Tuning an antibody Fv against ribosomal protein L29

The starting design was an antibody Fv that sat against a helical surface of 50S ribosomal protein L29 from Flavobacteriaceae. Every structure here was a prediction, and every statement about binding was inferred from those predictions, with nothing measured.

Target: MKIADLSIADCKSAIDFIEELKNNRLELLKTQDLDSNKDDTIKSLHELQYNIRNSLFKRLMKMRTKLE

Starting design: VH: EVQLVESGAEVKKPGASVKVSCKASGYTFTDYLIHWVRQAPGQRLEWMGWIFIRENWTKYSQKFQDRVTITRDTSASTAYMELSSLRSEDTAIYYCARLGFSLYSDDFGDLADGEDYWGQGTLVTVSS VL: QSALTQPASVSGSPGQSITISCTGTSSDVENLEDVSWFQQHPGKAPKLMLYDVSKRPSGVSSRFSGSKSGNTASLTISGLQAEDEADYYCSSETTSNRLVFGGGTKLTVL

Predicted structure:
Amino acid sequence: MKIADLSIADCKSAIDFIEELKNNRLELLKTQDLDSNKDDTIKSLHELQYNIRNSLFKRLMKMRTKLE
Amino acid sequence: EVQLVESGAEVKKPGASVKVSCKASGYTFTDYLIHWVRQAPGQRLEWMGWIFIRENWTKYSQKFQDRVTITRDTSASTAYMELSSLRSEDTAIYYCARLGFSLYSDDFGDLADGEDYWGQGTLVTVSS
Amino acid sequence: QSALTQPASVSGSPGQSITISCTGTSSDVENLEDVSWFQQHPGKAPKLMLYDVSKRPSGVSSRFSGSKSGNTASLTISGLQAEDEADYYCSSETTSNRLVFGGGTKLTVL
């Protein structure tokens, strides 16, 4: 499943879910006294969320241009 | 309005490190990436890396990843780039730049229109 | 080598149109949907002229336009003026979310 196949609503839901996963992972790392900046799971979640936000942004910009 | 002000020129010897600062003002500092781009005299632009301020999340050029560290201080609205093990070929102007759009804007009203903001450039001279 | 290839120089006369190309040479930059173009005058920081292939920032002259075909993006400057003499760089984000600049093109206005 590609990011481009997600609806705008699904993109927003995915961003929120990824934020929840990041928060849960950060709490786990804190209990293990580990540096989140070196954690591969946090890095992967950052990348996935970044790419979904970019896709959402481009769709919203296209919608704004049409309404102008 | 939006400004990025860099620290002053530096003269360094080979093997030393340099840390350039980039103080941002006029916008929500935590919502954007800050890029670091350098340019040796008469040469092309080279991207060194970026930091997403809110997440303290960095990406580095493969060329520089072993020697560059990008950090920030959100209370001072300042990003930093440190380059270690300096060589003469590191002599260049180092720019910080806000390129691209806010990653945390919630609506159309906050979406940027493709504006870029650059620091004035910091000349770092590495001489033996 | 850069993953984005530009001609080293182009030239034109006042009033003419010129085009600068930017070709992706690596699978890392195949998309080219996000290509930006920067103008840089000597001693100055770069300035964004186009983003997302063809969109102009506020304040950039309509003489600057952009397009792409396949893995080549193009910047076209119409009604060439003396102040357009500068270096021009394309950029794109790789599949690993890293930025790449082309090698730059020196535009001379004769």
């Amino acid at each position: 499943m590609k990011i481009a196949d997600l609806s705008i609503a699904d993109c927003k839901s995915a961003i929120d879910f990824i934020e929840e996963l990041k928060n849960n992972r950060l709490e786990l790392l804190k209990t293990q006294d580990l540096d989140s900046n070196k954690d591969d799971t946090i890095k992967s979640l950052h990348e996935l969320q970044y790419n979904i936000r970019n896709s959402l942004f481009k769709r919203l910009m296209k919608m704004r241009t049409k309404l102008e | 309005e939006v400004q990025l002000v860099e620290s002053g020129a530096e003269v360094k010897k080979p093997g030393a490190s340099v840390k350039v600062s980039c103080k941002a003002s006029g916008y929500t500092f935590t919502d954007y990436l800050i890029h670091w781009v350098r340019q040796a005299p008469g040469q092309r632009l080279e991207w060194m890396g970026w930091i997403f301020i809110r997440e303290n999340w960095t990406k580095y050029s493969q060329k520089f990843q072993d020697r560059v560290t990008i950090t920030r201080d959100t209370s001072a609205s300042t990003a930093y780039m440190e380059l270690s093990s300096l060589r003469s070929e590191d002599t260049a102007i180092y720019y910080c730049a806000r390129l691209g759009f806010s990653l945390y804007s919630d609506d159309f009203g906050d979406l940027a229109d493709g504006e870029d903001y650059w620091g004035q450039g910091t000349l770092v001279t590495v001489s033996s | 080598q850069s993953a984005l290839t530009q001609p080293a120089s182009v030239s034109g006369s006042p009033g003419q149109s010129i085009t600068i190309s930017c070709t992706g040479t690596s699978s890392d930059v195949e998309n080219l949907e996000d290509v930006s173009w920067f103008q840089q005058h000597p001693g100055k920081a770069p300035k964004l002229m186009l983003y997302d292939v063809s969109k102009r920032p506020s304040g950039v002259s309509s003489r600057f336009s952009g397009s792409k075909s396949g893995n080549t993006a193009s910047l076209t400057i119409s009604g060439l003026q003396a102040e357009d003499e500068a270096d021009y760089y394309c950029s794109s984000e790789t599949t690993s979310n890293r930025l790449v600049f082309g090698g730059g093109t020196k535009l001379t206005v004769l």

Numbering runs sequentially along each chain and follows no antibody scheme. Binder residues are labelled heavy or light, and unlabelled residues belong to the target.

Much of the starting interface gathered around Y50. Heavy W57, heavy L103, light E93 and light N97 all packed against it, and the two light residues formed hydrogen bonds to Y50 and N51, respectively. In CDR-H3, heavy F101 and heavy L111 lay on F57, heavy Y104 on R53 and heavy F108 on L60. In CDR-H2, heavy E55 made a salt bridge with K22, and heavy K59 made one with E47. Each mutant was built on the best design so far, called the parent, and compared with it.

The first mutant carried light K55E, and its predicted binding was stronger. The lysine, in CDR-L2, had made no consistent contact, and the glutamate only grazed T65. This end of the target's helix carries K58, K62 and R64, so trading a positive charge for a negative one plausibly suited the neighborhood. Elsewhere, heavy L33 met Y50, heavy F108 reached L67, and heavy D106 gained a backbone hydrogen bond with K12. The swap was carried forward.

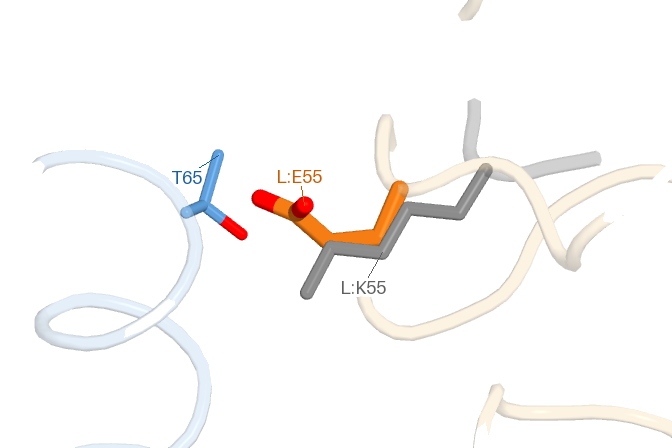
Light K55E near T65, with the old side chain in gray, the new one in orange and target residues in blue. Dashes in these pictures mark polar contacts in a single prediction; some don't hold up in repeat predictions, and the text doesn't count them.

Heavy S102T with heavy L103E gave a poorer predicted binder. The serine had only brushed F57, but the leucine had packed on Y50 and made a backbone hydrogen bond with R53. The mutant could not be placed reliably, so its contacts were unknown. A carboxylate is costly to bury against an aromatic ring, which may have mattered, though the threonine could also have contributed. Neither swap was kept.

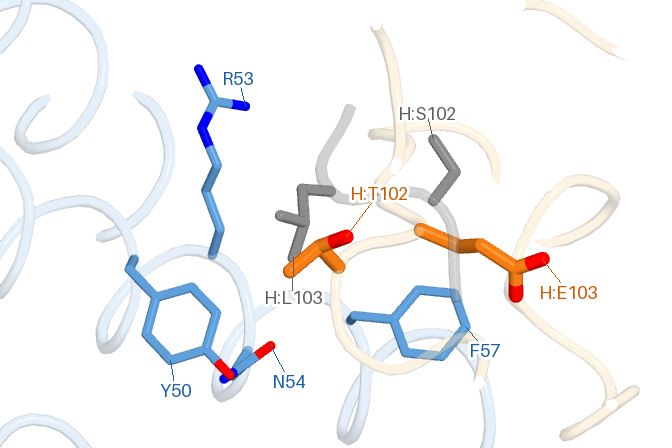
Heavy L103E and heavy S102T laid onto the parent's pose, with Y50, R53, N54 and F57.

With heavy F101T and heavy L103F, predicted binding was far weaker, and again no dependable pose emerged. Threonine removed the ring that had rested on F57, while phenylalanine put a broad, rigid group where leucine had fitted against Y50. Lost packing at one site or crowding at the other could have been responsible. The parent stayed.

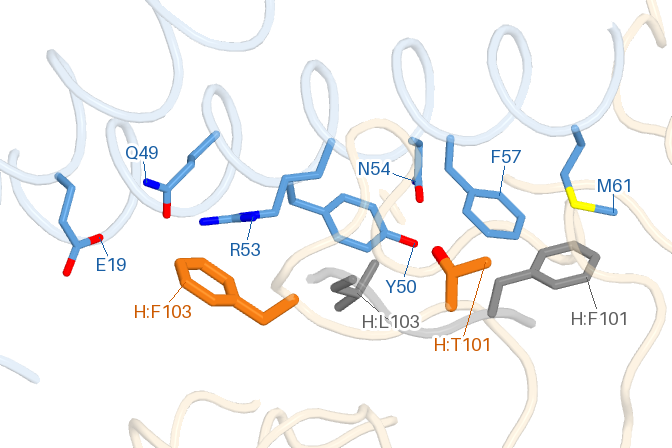
Heavy L103F and heavy F101T laid onto the parent's pose, among target residues including Y50, R53 and F57.

Heavy E55L, heavy L103Y and heavy L111W together made the modelled interface deteriorate sharply, leaving the pose uncertain. The first swap removed the charge that paired with K22. The others enlarged two leucines that were already well seated, heavy L103 on Y50 and heavy L111 among F57, L60, M61 and R64. The blame could not be divided, and all three were dropped.

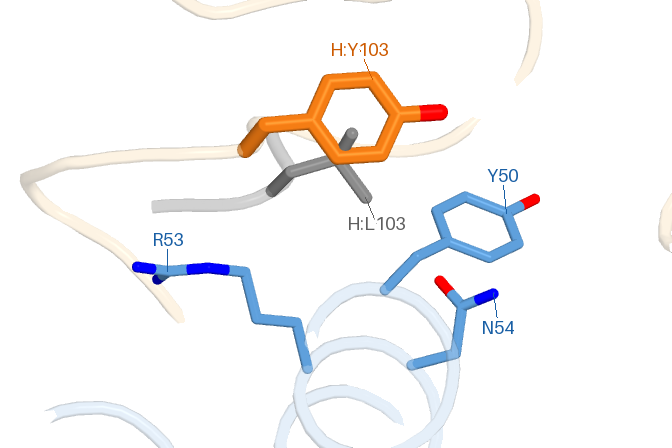
Heavy L103Y laid onto the parent's pose beside Y50, R53 and N54.

The combination of heavy F52L, heavy E55D and heavy Y104F was a better predicted binder. Heavy position 52 had no lasting target contact in either form. The shorter aspartate kept the salt bridge with K22 and the packing on H46, and it still lay near the like-charged E19. Phenylalanine rested on R53 as tyrosine had, suggesting that this contact needed no hydroxyl. Heavy L33 lost its packing on Y50. These contacts did not explain the gain, but the mutant became the parent.

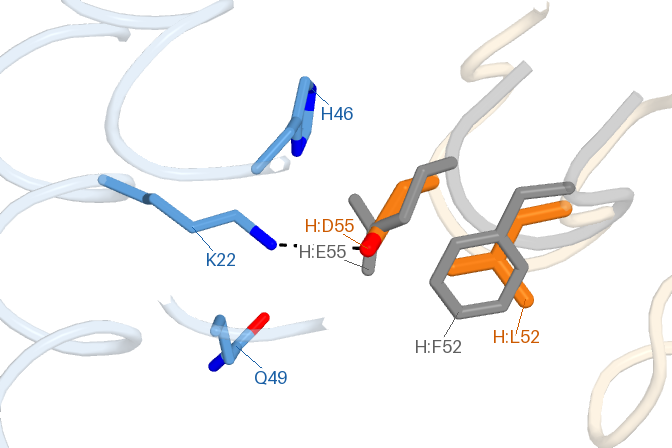
Heavy E55D and heavy F52L, shown with K22, H46 and Q49.

Predicted binding weakened with heavy R54T and heavy N56R. The arginine at heavy 54 had formed a salt bridge with E19, despite sitting near the positive R53, and the asparagine had just reached N37. Neither replacement held a contact. Moving the arginine along the loop thus kept the net charge but lost the pairing, a likely reason for the decline. Both swaps were discarded.

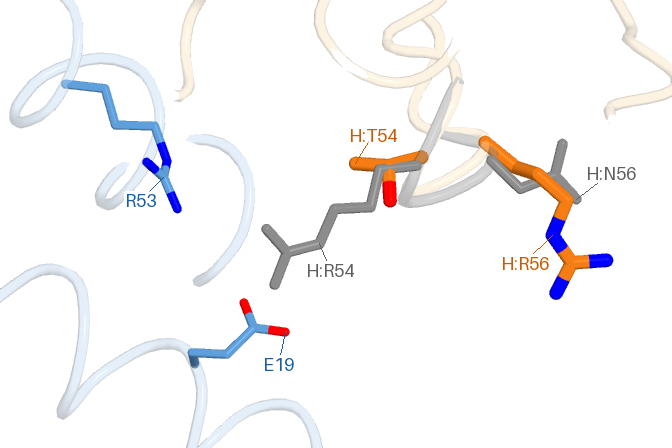
Heavy R54T and heavy N56R, shown with E19 and R53.

Light D34G left predicted binding essentially unchanged. Aspartate and glycine alike made only glancing contact with K58. Light D52 gained salt bridges with K58 and K62, while light E93 lost its packing on Y50. These shifts may have offset each other, and the parent was retained.

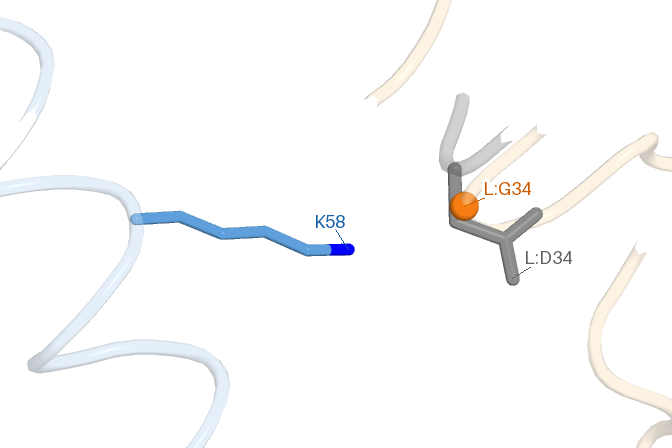
Light D34G beside K58.

Pairing heavy D55N with heavy F108L produced a poorer predicted binder. Asparagine, similar in shape to aspartate but neutral, still packed on H46. It escaped the repulsion from E19 but gave up the salt bridge with K22. Leucine kept only L60 from a patch that had also included M63, R64 and L67. Either loss might have counted, and neither swap went forward.

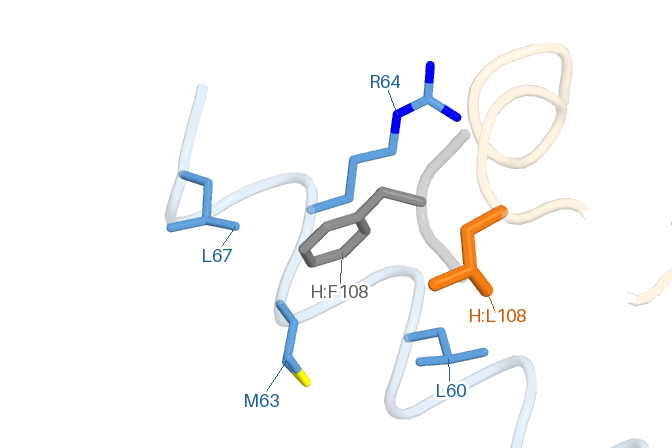
Heavy F108L, shown with L60, M63, R64 and L67.

The modelled interface held about level with heavy L103M and heavy A112S. Methionine preserved the packing on Y50 and the backbone hydrogen bond with R53, and it also packed on R53. A flexible, nonpolar chain seemed an acceptable substitute for leucine. Serine made a backbone hydrogen bond with R64, which alanine had scarcely touched, and heavy W50 met Y50. The added contacts brought no clear benefit, so the parent stood.

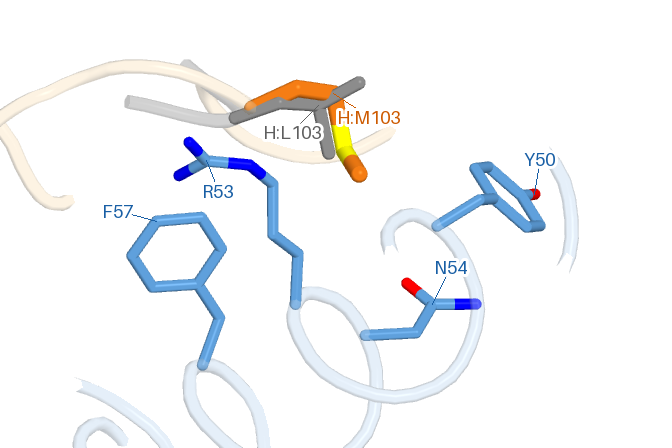
Heavy L103M, shown with Y50, R53, N54 and F57.

Heavy F101Y with heavy D107Y likewise made little difference to predicted binding. Tyrosine at heavy 101 lay on F57 just as phenylalanine had, consistent with the ring being the useful part. At heavy 107, aspartate had skimmed L60, and tyrosine merely skimmed L60 and K12. Heavy D106 stopped packing on K12. The swaps were not adopted.

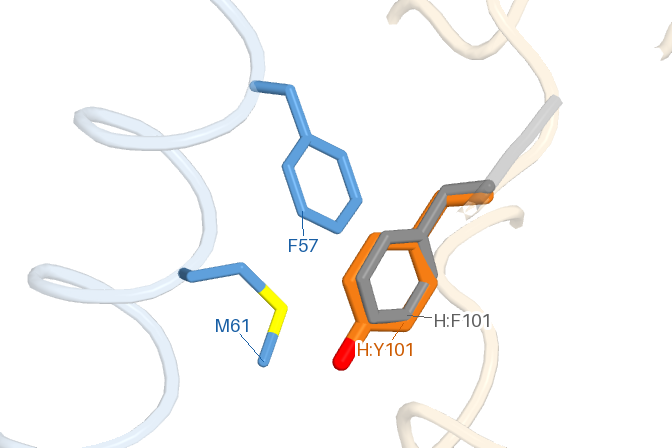
Heavy F101Y, shown with F57 and M61.

When heavy S102G was combined with heavy F108T, the modelled interface improved. Glycine brushed F57, where serine no longer made a regular contact, and threonine retained only L60. Heavy D106 let go of K12, and heavy L111 of L60. In exchange, heavy F101 extended onto K58 and M61, and heavy L103 onto N54. Glycine's backbone freedom, perhaps aided by the smaller residue at heavy 108, may have let CDR-H3 settle closer to the helix. Broad coverage around L67 was evidently dispensable in this setting. This mutant became the parent.

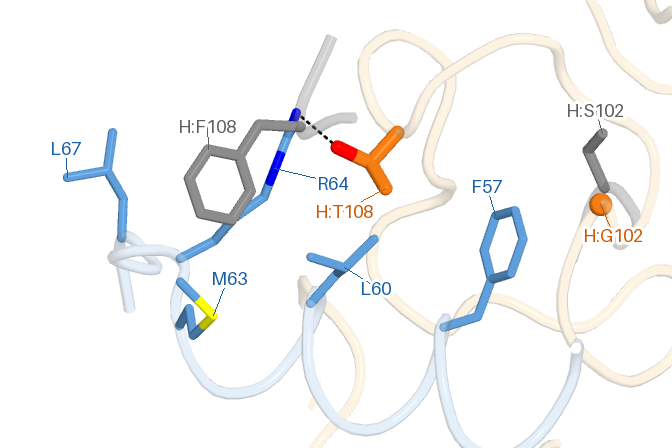
Heavy F108T and heavy S102G, shown with F57, L60, M63, R64 and L67.

Heavy G102S and heavy F104Y restored two starting residues, and predicted binding was weaker. Serine lost glycine's slight touch on F57, while tyrosine still lay on R53. Heavy F101 withdrew from K58 and M61, and heavy L103 stopped packing on R53, although heavy D106 regained K12 and heavy T108 reached M63. This partial undoing of the earlier shift supported a role for glycine, without excluding one for the phenylalanine. The parent kept both.

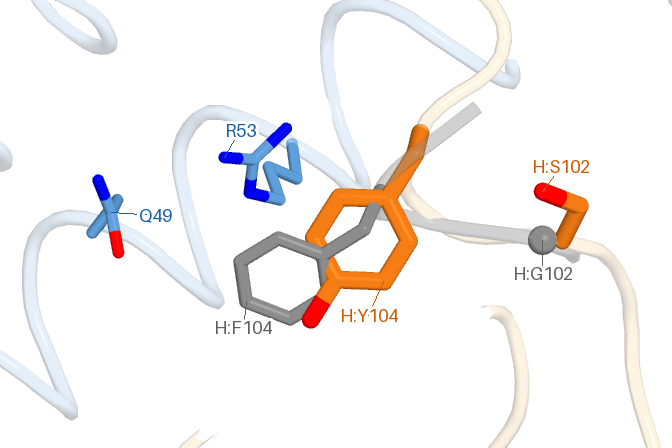
Heavy F104Y and heavy G102S, shown with Q49 and R53.

A mutant with heavy D55N and light E93F was a much poorer predicted binder and had no trustworthy pose. Asparagine again removed the charge facing K22. Phenylalanine could not make the hydrogen bond that glutamate had made with Y50, and its bulk may have crowded that ring. Both mutants containing heavy D55N fared worse, though it was never tried alone. These swaps were set aside.

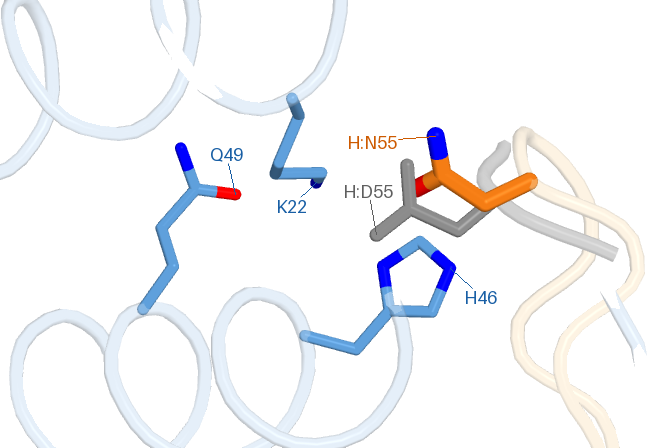
Heavy D55N laid onto the parent's pose beside K22, H46 and Q49.

With heavy L103R, heavy T108N and light E93L, the modelled interface deteriorated severely, and the binding position was again unresolved. Heavy L103 had been nestled among Y50, R53, N54 and F57, so arginine would have brought a positive charge into close packing beside R53. Asparagine offered L60 a more polar partner, and leucine at light 93 gave up the hydrogen bond with Y50. Any of these could have hurt, and none was kept.

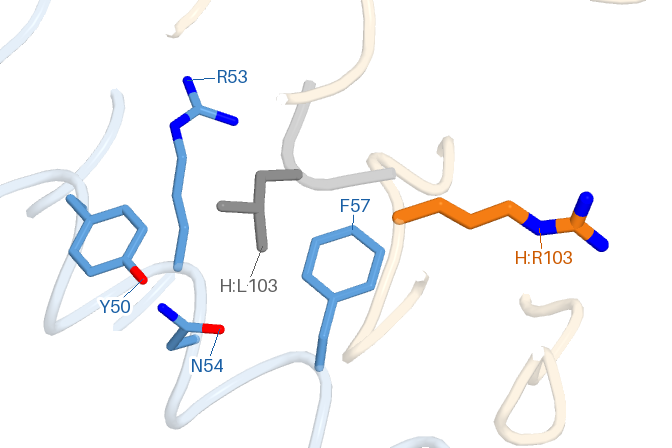
Heavy L103R laid onto the parent's pose among Y50, R53, N54 and F57.

Heavy T108W with light Y51L gave stronger predicted binding. Threonine had packed on L60, whereas tryptophan lay across I15, L56 and F57, a hydrophobic patch suited to its wide ring. Light 51, a framework position, went from grazing M61 to packing on it. Next to it, light D52 gained packing and a salt bridge with K62, and light E55 came onto M61. Both swaps plausibly helped, though their shares were not separated, and both were kept.

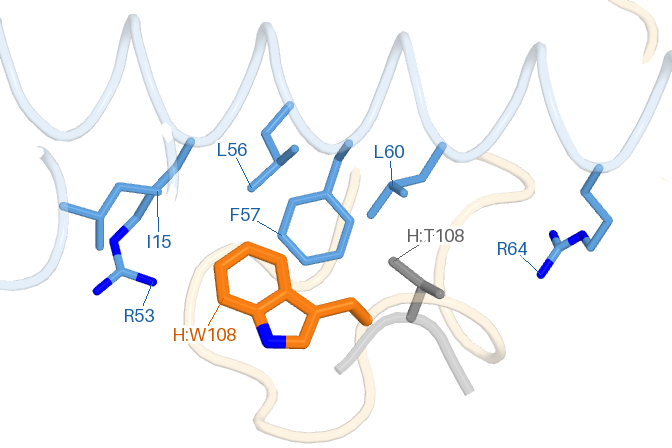
Heavy T108W, shown with I15, R53, L56, F57, L60 and R64.

That mutant was the best design overall, a far better predicted binder than the start, with a confidently modelled interface. It differed from the start by heavy F52L, E55D, S102G, Y104F and F108W, and by light Y51L and K55E.

Final design: VH: EVQLVESGAEVKKPGASVKVSCKASGYTFTDYLIHWVRQAPGQRLEWMGWILIRDNWTKYSQKFQDRVTITRDTSASTAYMELSSLRSEDTAIYYCARLGFGLFSDDWGDLADGEDYWGQGTLVTVSS VL: QSALTQPASVSGSPGQSITISCTGTSSDVENLEDVSWFQQHPGKAPKLMLLDVSERPSGVSSRFSGSKSGNTASLTISGLQAEDEADYYCSSETTSNRLVFGGGTKLTVL

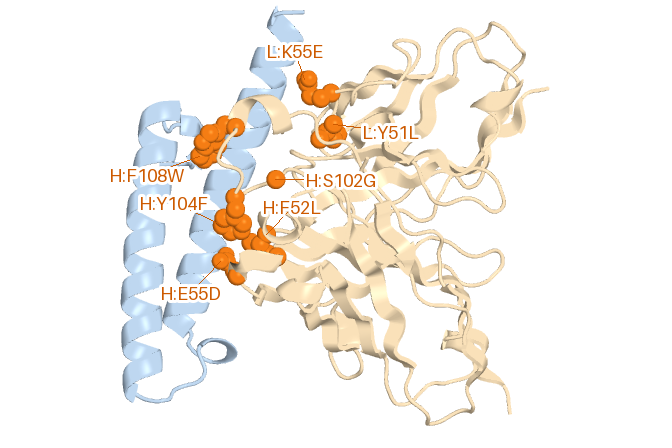
The whole final complex, with the target in pale blue, the binder in pale orange and side chains that differ from the start as orange spheres.

For this target, the predictions favor close nonpolar packing along the helix from Y50 to M61, with matched charges at either end. The core uses heavy W57 on Y50, leucine or methionine at heavy 103, and aromatic rings at heavy 101 and 104 against F57 and R53. Glycine at heavy 102 appears to help seat the loop, with tryptophan at heavy 108 covering I15, L56 and F57 and leucine at light 51 meeting M61. The favored polar partners are light E93 and light N97 for Y50 and N51, heavy R54 for E19, an acid at heavy 55 for K22, and acids at light 52 and 55 near K58, K62 and T65. With the caveat that these swaps were only tried in combinations, the predictions argue against charged or aromatic residues at heavy 103, nonpolar residues at light 93, and removing the charge at heavy 54 or 55.